Scientist: The target is archaeal translation initiation factor 1A: MVMPGDGQLFGKVIKLVGGDNIIVKCTDGKVRTCRIRGKIKRRMWIRDNDLVLIAPWDFQSDKADIIWRYIAAHAEKIKQDGHLTGLEV
The starting antibody Fv, numbered sequentially along each chain, is: VH: EVQLQQSGAELVKPGASVKLSCTASGFSLEYDTVHWVKQRPEQGLEWIGRISTYFGSTKYDPKFQGKATITADTSSNSAYLQLSSLTSEDTAVYYCSRMVVMSDDDYWGQGTLVTVSA VL: DIQMTQSPSSLSASLGGKVTITCKASQDIYKYLAWYQHKPGKGPRLLIHYASTLQPGIPSRFSGSGSGRDYSFSISNLEPEDIATYYCLQGRLDLTFGGGTKLEIK

The two are predicted to dock like this:
């Protein structure tokens, strides 16, 4: 199960918007405009309420890449372990 | 600049209801969570509940189930706390807040005093 | 449901001294804990987030530590402006405030 590295955060998808942009609420309380990282874009279907792993952009912290999408079983375990506090509140 | 502006003080009778407002500026409630907190001098701070408009969910502390109703209106960028069947125990200052335990983003309204008096 | 037990409920200390306040959670909260200062007539003020990280502009004489269920908050070199009530807030499962600690300076 992929976990956040340095500078990476969990996020929950709010909605998909135009221009391949995805609005994500992140565990630090910020809402970011995200795009799926290029090479993984073809293998990843993102839907509302999916748990994702995001990497904020340097110097544009309101934007990020989505680098992973969690299946429901892994998302539930991450929640139960207490790592989604900023998303539940 | 980020601000949460709350409605003015209320003097109400037992048994009545009151609806408090909290209007955000500098950020949008469409993608954010608003919390409500009760403050009484002897009982300290109590979390009432929160509304998350982007996920369509509301949660309450069990002590406030049936007492409090939290709603939001994204077109006016406002959240609301309705308190029903008021008693003297509802006399308090009520705060709305954008709280995040994981980061430095933390904003509170100025508080609304509700006084329940016969 | 996570309960927070904050101790002590009140403190009296001398200027220049040090005080320590503790919060114990009913279960592991993974450092998802904040410390607040509350003065009459003002809204609560966030001092520390994520158990130990100081808010911008908060003096370094304020500190927080802890993990698991057990967390501590300290103020060193006490000043008159520190007269307030202090609260912990857990953020793992919903939000729960501790009972508060009223600090007086004699």

Colleague: All structures and binding effects here are computed predictions, not measurements.

Scientist: Characterise the binding outcome of T33V in the heavy chain (HC).

Colleague: Predicted binding improves, making this the template. In CDR-H1, threonine rests against target V89, whereas valine meets E88. Replacing a hydroxyl with a methyl may suit that side chain's nonpolar stem, though light-chain (LC) G91 loses its backbone hydrogen bond to target T85.

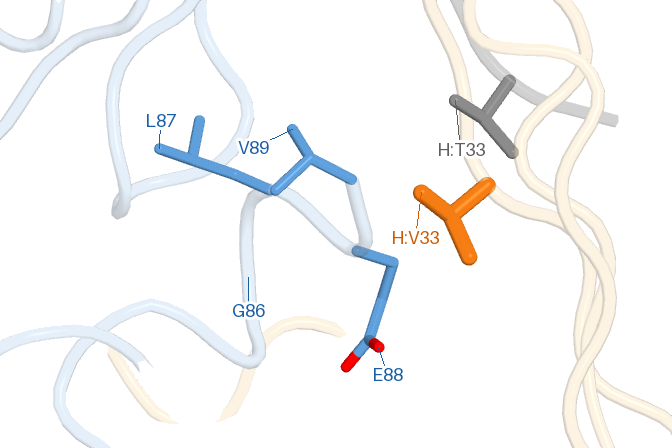
HC T33V near target G86 to V89, with the old side chain gray, the new orange and the target blue. In every panel, a dashed line is a polar contact in that particular model; only those that persist from model to model count as bonds in the text.

Scientist: Tell me whether HC Y31L/LC L95Y gains or loses affinity.

Colleague: It gains predicted affinity and becomes the template. HC L31 keeps target I14 but lets go of V31. In CDR-L3, where leucine had no steady partner, tyrosine reaches target T85 and hydrogen-bonds to E88. HC D104 also gains a salt bridge to target K30. Tyrosine's reach plausibly helps, but the mutations aren't separated.

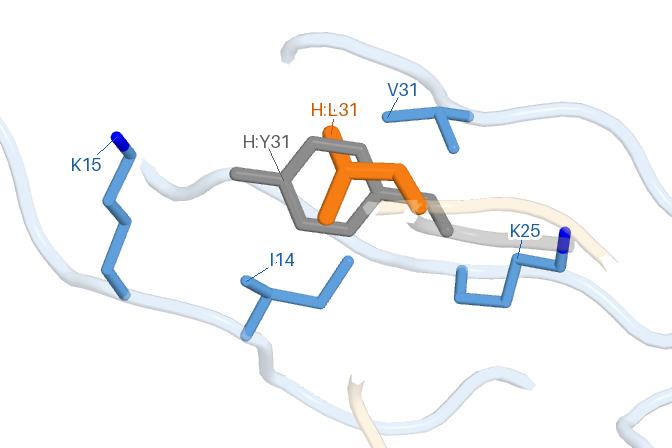
HC Y31L with target I14, K15, K25 and V31.

Scientist: Would you be able to tell me whether HC S103A damages the interface?

Colleague: Yes, predicted binding suffers. Alanine still touches target D28 from CDR-H3, but lacks the hydroxyl that bonds to its backbone, which probably explains the loss.

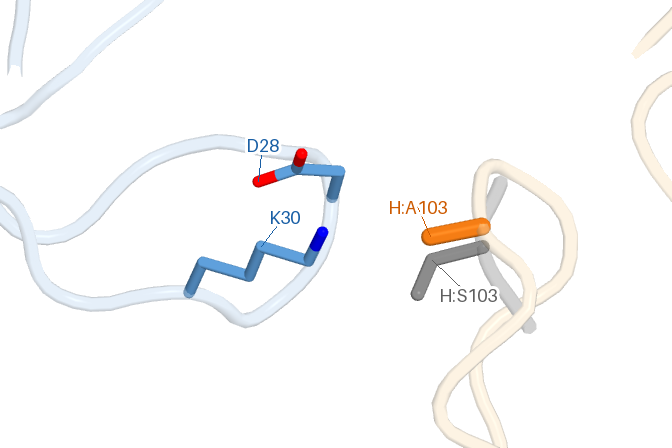
HC S103A with target D28 and K30.

Scientist: What's the verdict on HC V33T/LC Y95E?

Colleague: Unfavourable, with weaker predicted binding. Threonine still touches target E88, but glutamate gives up tyrosine's hold on T85 and E88. Repulsion between the glutamates may contribute, as may undoing the earlier valine mutation.

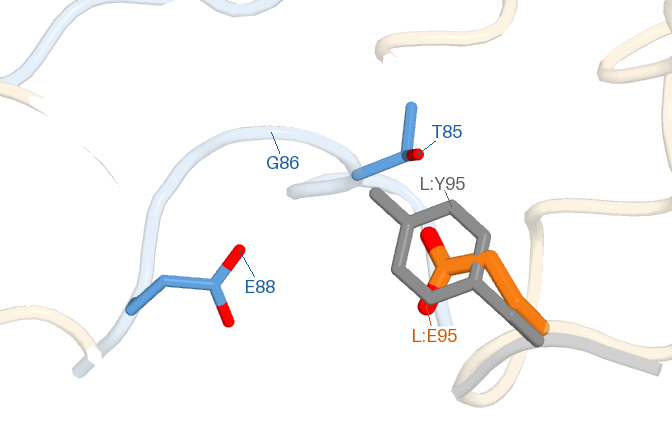
LC Y95E with target T85, G86 and E88.

Scientist: Characterise the outcome of HC L31S/F55K.

Colleague: Predicted binding is severely impaired. Serine keeps the backbone bond to target K25 but loses I14. In CDR-H2, lysine trades phenylalanine's packing against target K12, K25 and V89 for a backbone bond to E88. Both remove nonpolar surface, and added positive charge may sit poorly near those lysines.

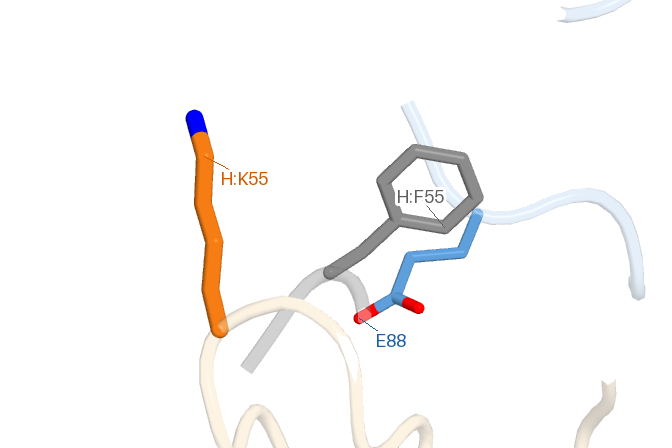
HC F55K with target E88, the old binder laid onto the new pose.

Scientist: Does HC R50A/F55W gain or lose affinity?

Colleague: It gains in the model and is the new template. Alanine surrenders arginine's salt bridge to target E88 and its bonds to the nearby backbone, simply touching V89. Tryptophan spreads across target K12, I14, K25, L87 and E88 and hydrogen-bonds to N49, while HC S52 and S57 pick up V89's backbone. The larger ring and the vacated space may work together.

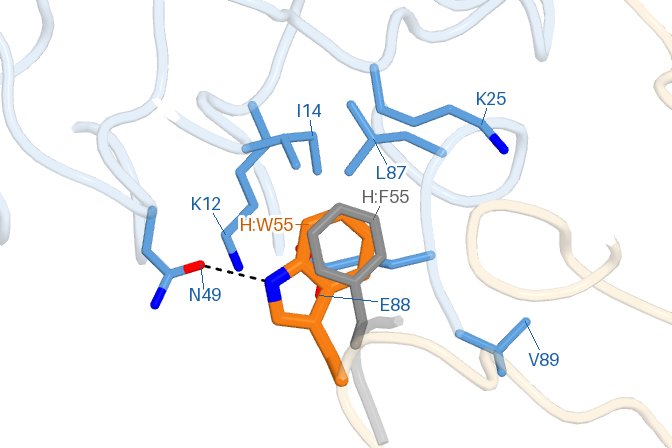
HC F55W with target K12, I14, K25, N49 and L87 to V89.

Scientist: Can you tell me whether LC L93Y/Y95E damages the interface?

Colleague: Yes, predicted binding suffers badly. In the template, LC L93 lies against target G82 and LC Y95 holds T85. The variant can't be placed reliably, so contacts offer no explanation, though LC Y95E also featured in an earlier loss.

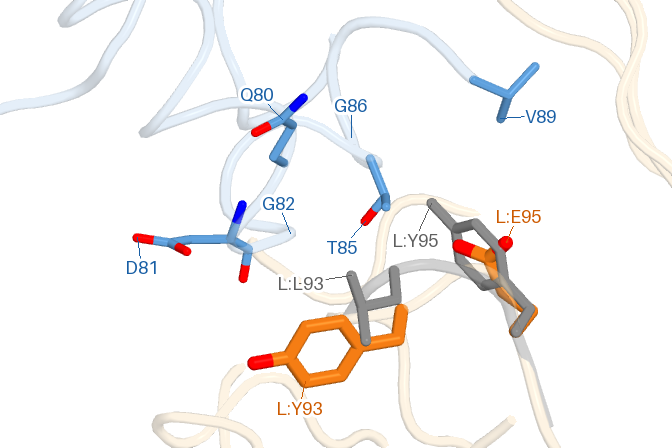
LC L93Y/Y95E laid onto the template's pose, near target Q80 to G82, T85, G86 and V89.

Scientist: What's the verdict on HC K59R/LC Y32S?

Colleague: Very unfavourable, with much weaker predicted binding. Arginine retains target V89 and adds Q80 and G82, but serine in CDR-L1 abandons tyrosine's packing and hydrogen bond with H83. The binder shifts, pulling HC L31 off target I14 and V31. Either mutation could drive that movement.

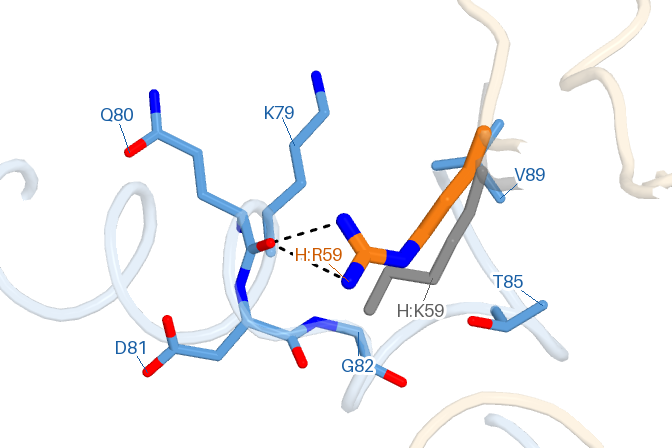
HC K59R with target K79 to G82, T85 and V89, the old binder laid onto the new pose.

Scientist: Characterise the outcome of HC M102K/LC L93F.

Colleague: Predicted binding improves, and the template takes both. Methionine only grazed the target, whereas lysine hydrogen-bonds to the backbone of H83 and T85 and to T85's side chain. Phenylalanine extends leucine's contact with target G82 to D81. An amine suits exposed oxygens and a ring offers broader cover, so both may help.

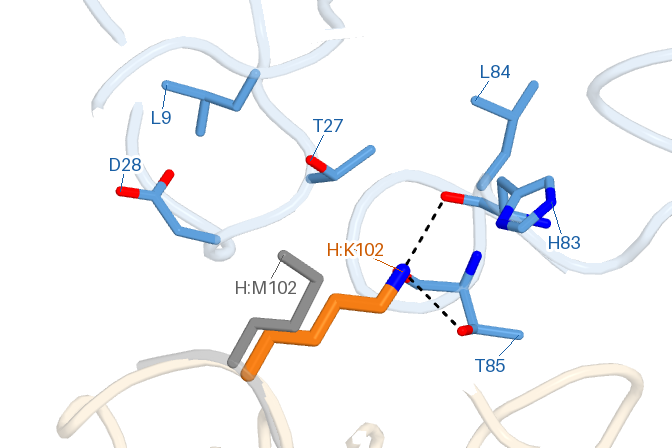
HC M102K with target L9, T27, D28 and H83 to T85.

Scientist: Tell me whether LC R92N/F93N gains or loses affinity.

Colleague: It loses a great deal of predicted affinity. LC N92 still bonds to target D81's backbone but cannot form arginine's salt bridge. LC N93 keeps target G82 and gains a backbone bond to T85, yet leaves D81. These short, neutral amides seem to replace neither charge nor ring.

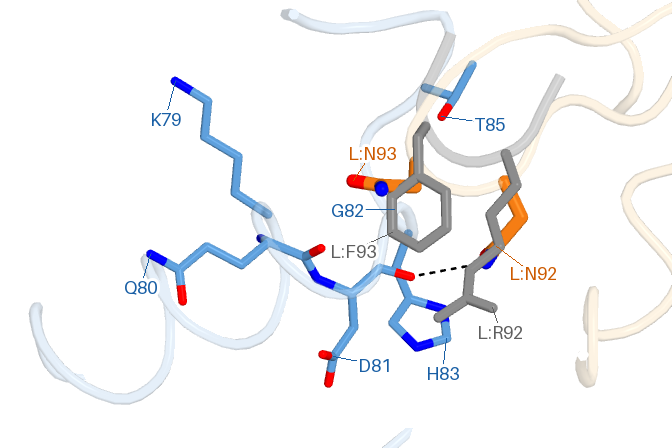
LC R92N/F93N with target K79 to H83 and T85.

Scientist: Would HC K102G/LC G91Y damage the interface?

Colleague: Yes, severely, by prediction. Glycine forfeits lysine's bonds to target H83 and T85 and merely brushes D28. Tyrosine makes the same backbone bond to T85 as the glycine it replaces, adding bulk without a new partner. Losing the amine is a plausible cause, though not isolated.

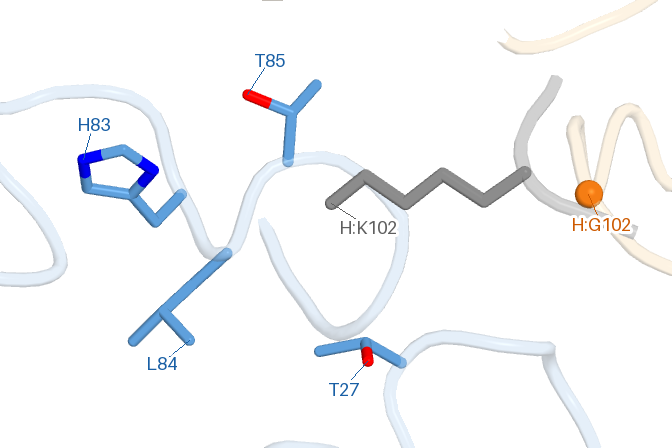
HC K102G with target T27 and H83 to T85.

Scientist: And the verdict on HC S57W/K59S?

Colleague: Unfavourable, with far weaker predicted binding. The original serine bonds to target V89's backbone, and the lysine lies against that residue. No trustworthy pose emerges for the variant, so the structural cause stays uncertain.

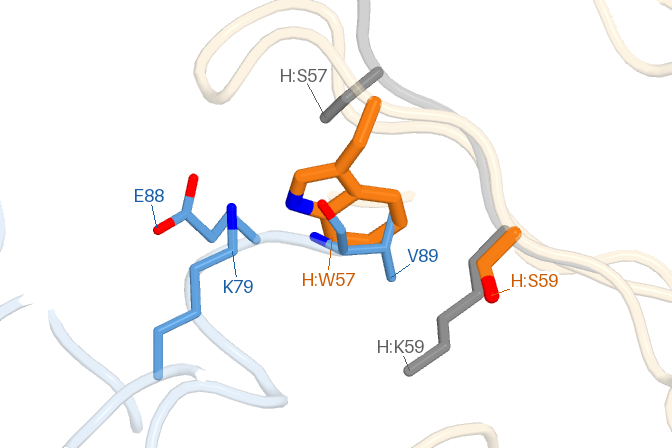
HC S57W/K59S laid onto the template's pose, near target K79, E88 and V89.

Scientist: Characterise the outcome of HC D32Q.

Colleague: Predicted binding is essentially unchanged, so the template stays. Aspartate formed a salt bridge with target K25 in the starting design, but now only skims it, as does glutamine. The charge apparently contributes little here.

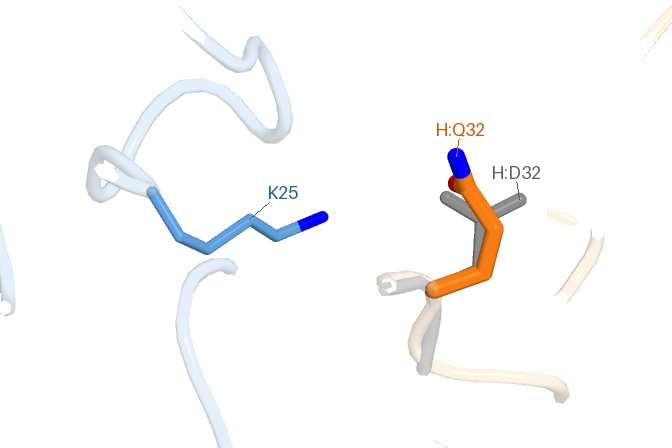
HC D32Q with target K25.

Scientist: Does HC S57W/V100G gain or lose affinity?

Colleague: It loses heavily in the model. Tryptophan swaps serine's bond to target V89 for bonds to the backbone of L87 and E88, while HC V33 and S52 lose E88. Glycine drops valine's packing against target D28 and G29. Crowding in CDR-H2 and a gap at CDR-H3 could both be responsible.

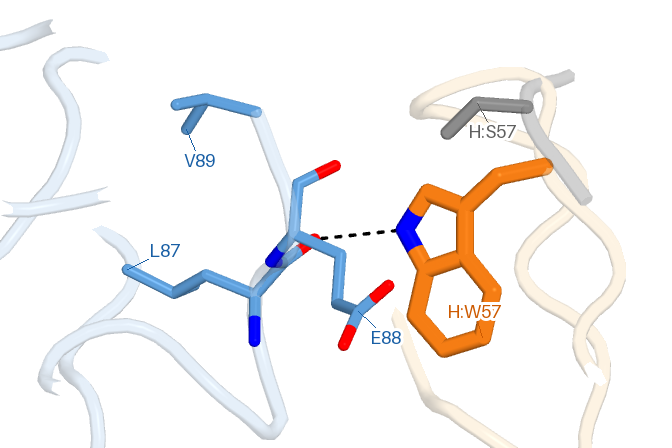
HC S57W with target L87, E88 and V89.

Scientist: Can you tell me whether HC L31Y damages the interface?

Colleague: No, predicted binding holds about level, and the template keeps leucine. Both residues now cover target I14 and V31 and make a backbone bond to K25. Tyrosine's added hydrogen bond to K15 brings no clear benefit, suggesting that nonpolar cover matters more.

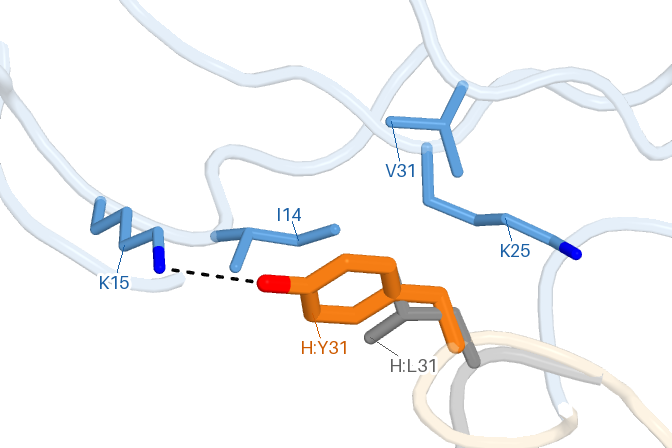
HC L31Y with target I14, K15, K25 and V31.

Scientist: What's the verdict on LC R92K?

Colleague: Strongly unfavourable, with much weaker predicted binding. Lysine bonds to target G82, H83 and T85 but loses arginine's salt bridge and hydrogen bond with D81. HC K102 also loses its bond to T85's side chain, and LC Y32 its packing against H83. Charge alone seems insufficient; arginine's reach and flat guanidinium group probably matter.

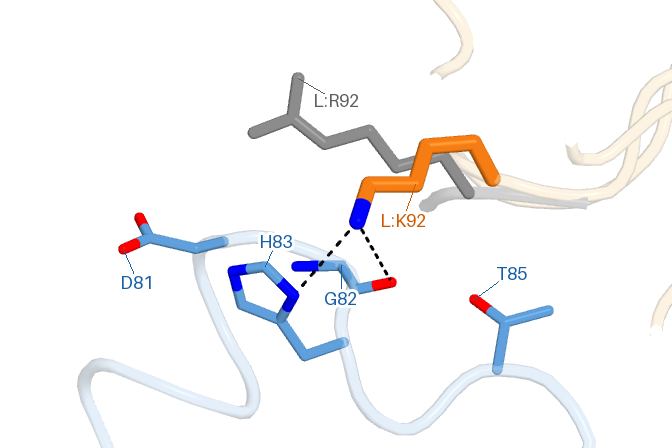
LC R92K with target D81, G82, H83 and T85.

Scientist: Which design comes out best?

Colleague: The template carrying HC Y31L/T33V/R50A/F55W/M102K and LC L93F/L95Y. It has a confidently modelled interface and far better predicted binding than the start: VH: EVQLQQSGAELVKPGASVKLSCTASGFSLELDVVHWVKQRPEQGLEWIGAISTYWGSTKYDPKFQGKATITADTSSNSAYLQLSSLTSEDTAVYYCSRMVVKSDDDYWGQGTLVTVSA VL: DIQMTQSPSSLSASLGGKVTITCKASQDIYKYLAWYQHKPGKGPRLLIHYASTLQPGIPSRFSGSGSGRDYSFSISNLEPEDIATYYCLQGRFDYTFGGGTKLEIK

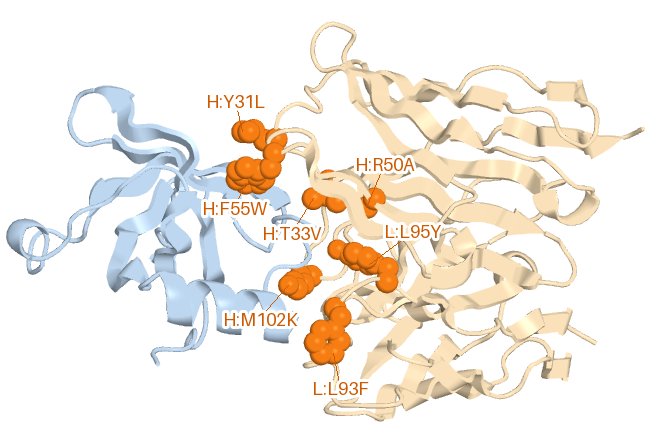
The whole final complex, with the target pale blue, the binder pale orange and side chains differing from the start as orange spheres.

Scientist: So what does this target want from a binder?

Colleague: The predictions favour gripping its C-terminal stretch, D81 to V89, while covering the strand surface around I14. Along that stretch, they favour arginine at LC 92 for D81, rings at LC 93, 32 and 95 for G82, H83 and T85, and lysine at HC 102 for the backbone oxygens. Around E88 and V89, they favour valine at HC 33, alanine at HC 50, serines at HC 52 and 57, and lysine at HC 59.

The strand surface suits tryptophan at HC 55 and leucine or tyrosine at HC 31. Target D28 suits valine at HC 100 and a hydroxyl at HC 103.

The clearest things to avoid are lysine at LC 92 and removing the HC 103 hydroxyl. Glutamate at LC 95, tryptophan at HC 57 and shrinking the large contact residues are also disfavoured, though that evidence comes from paired mutations.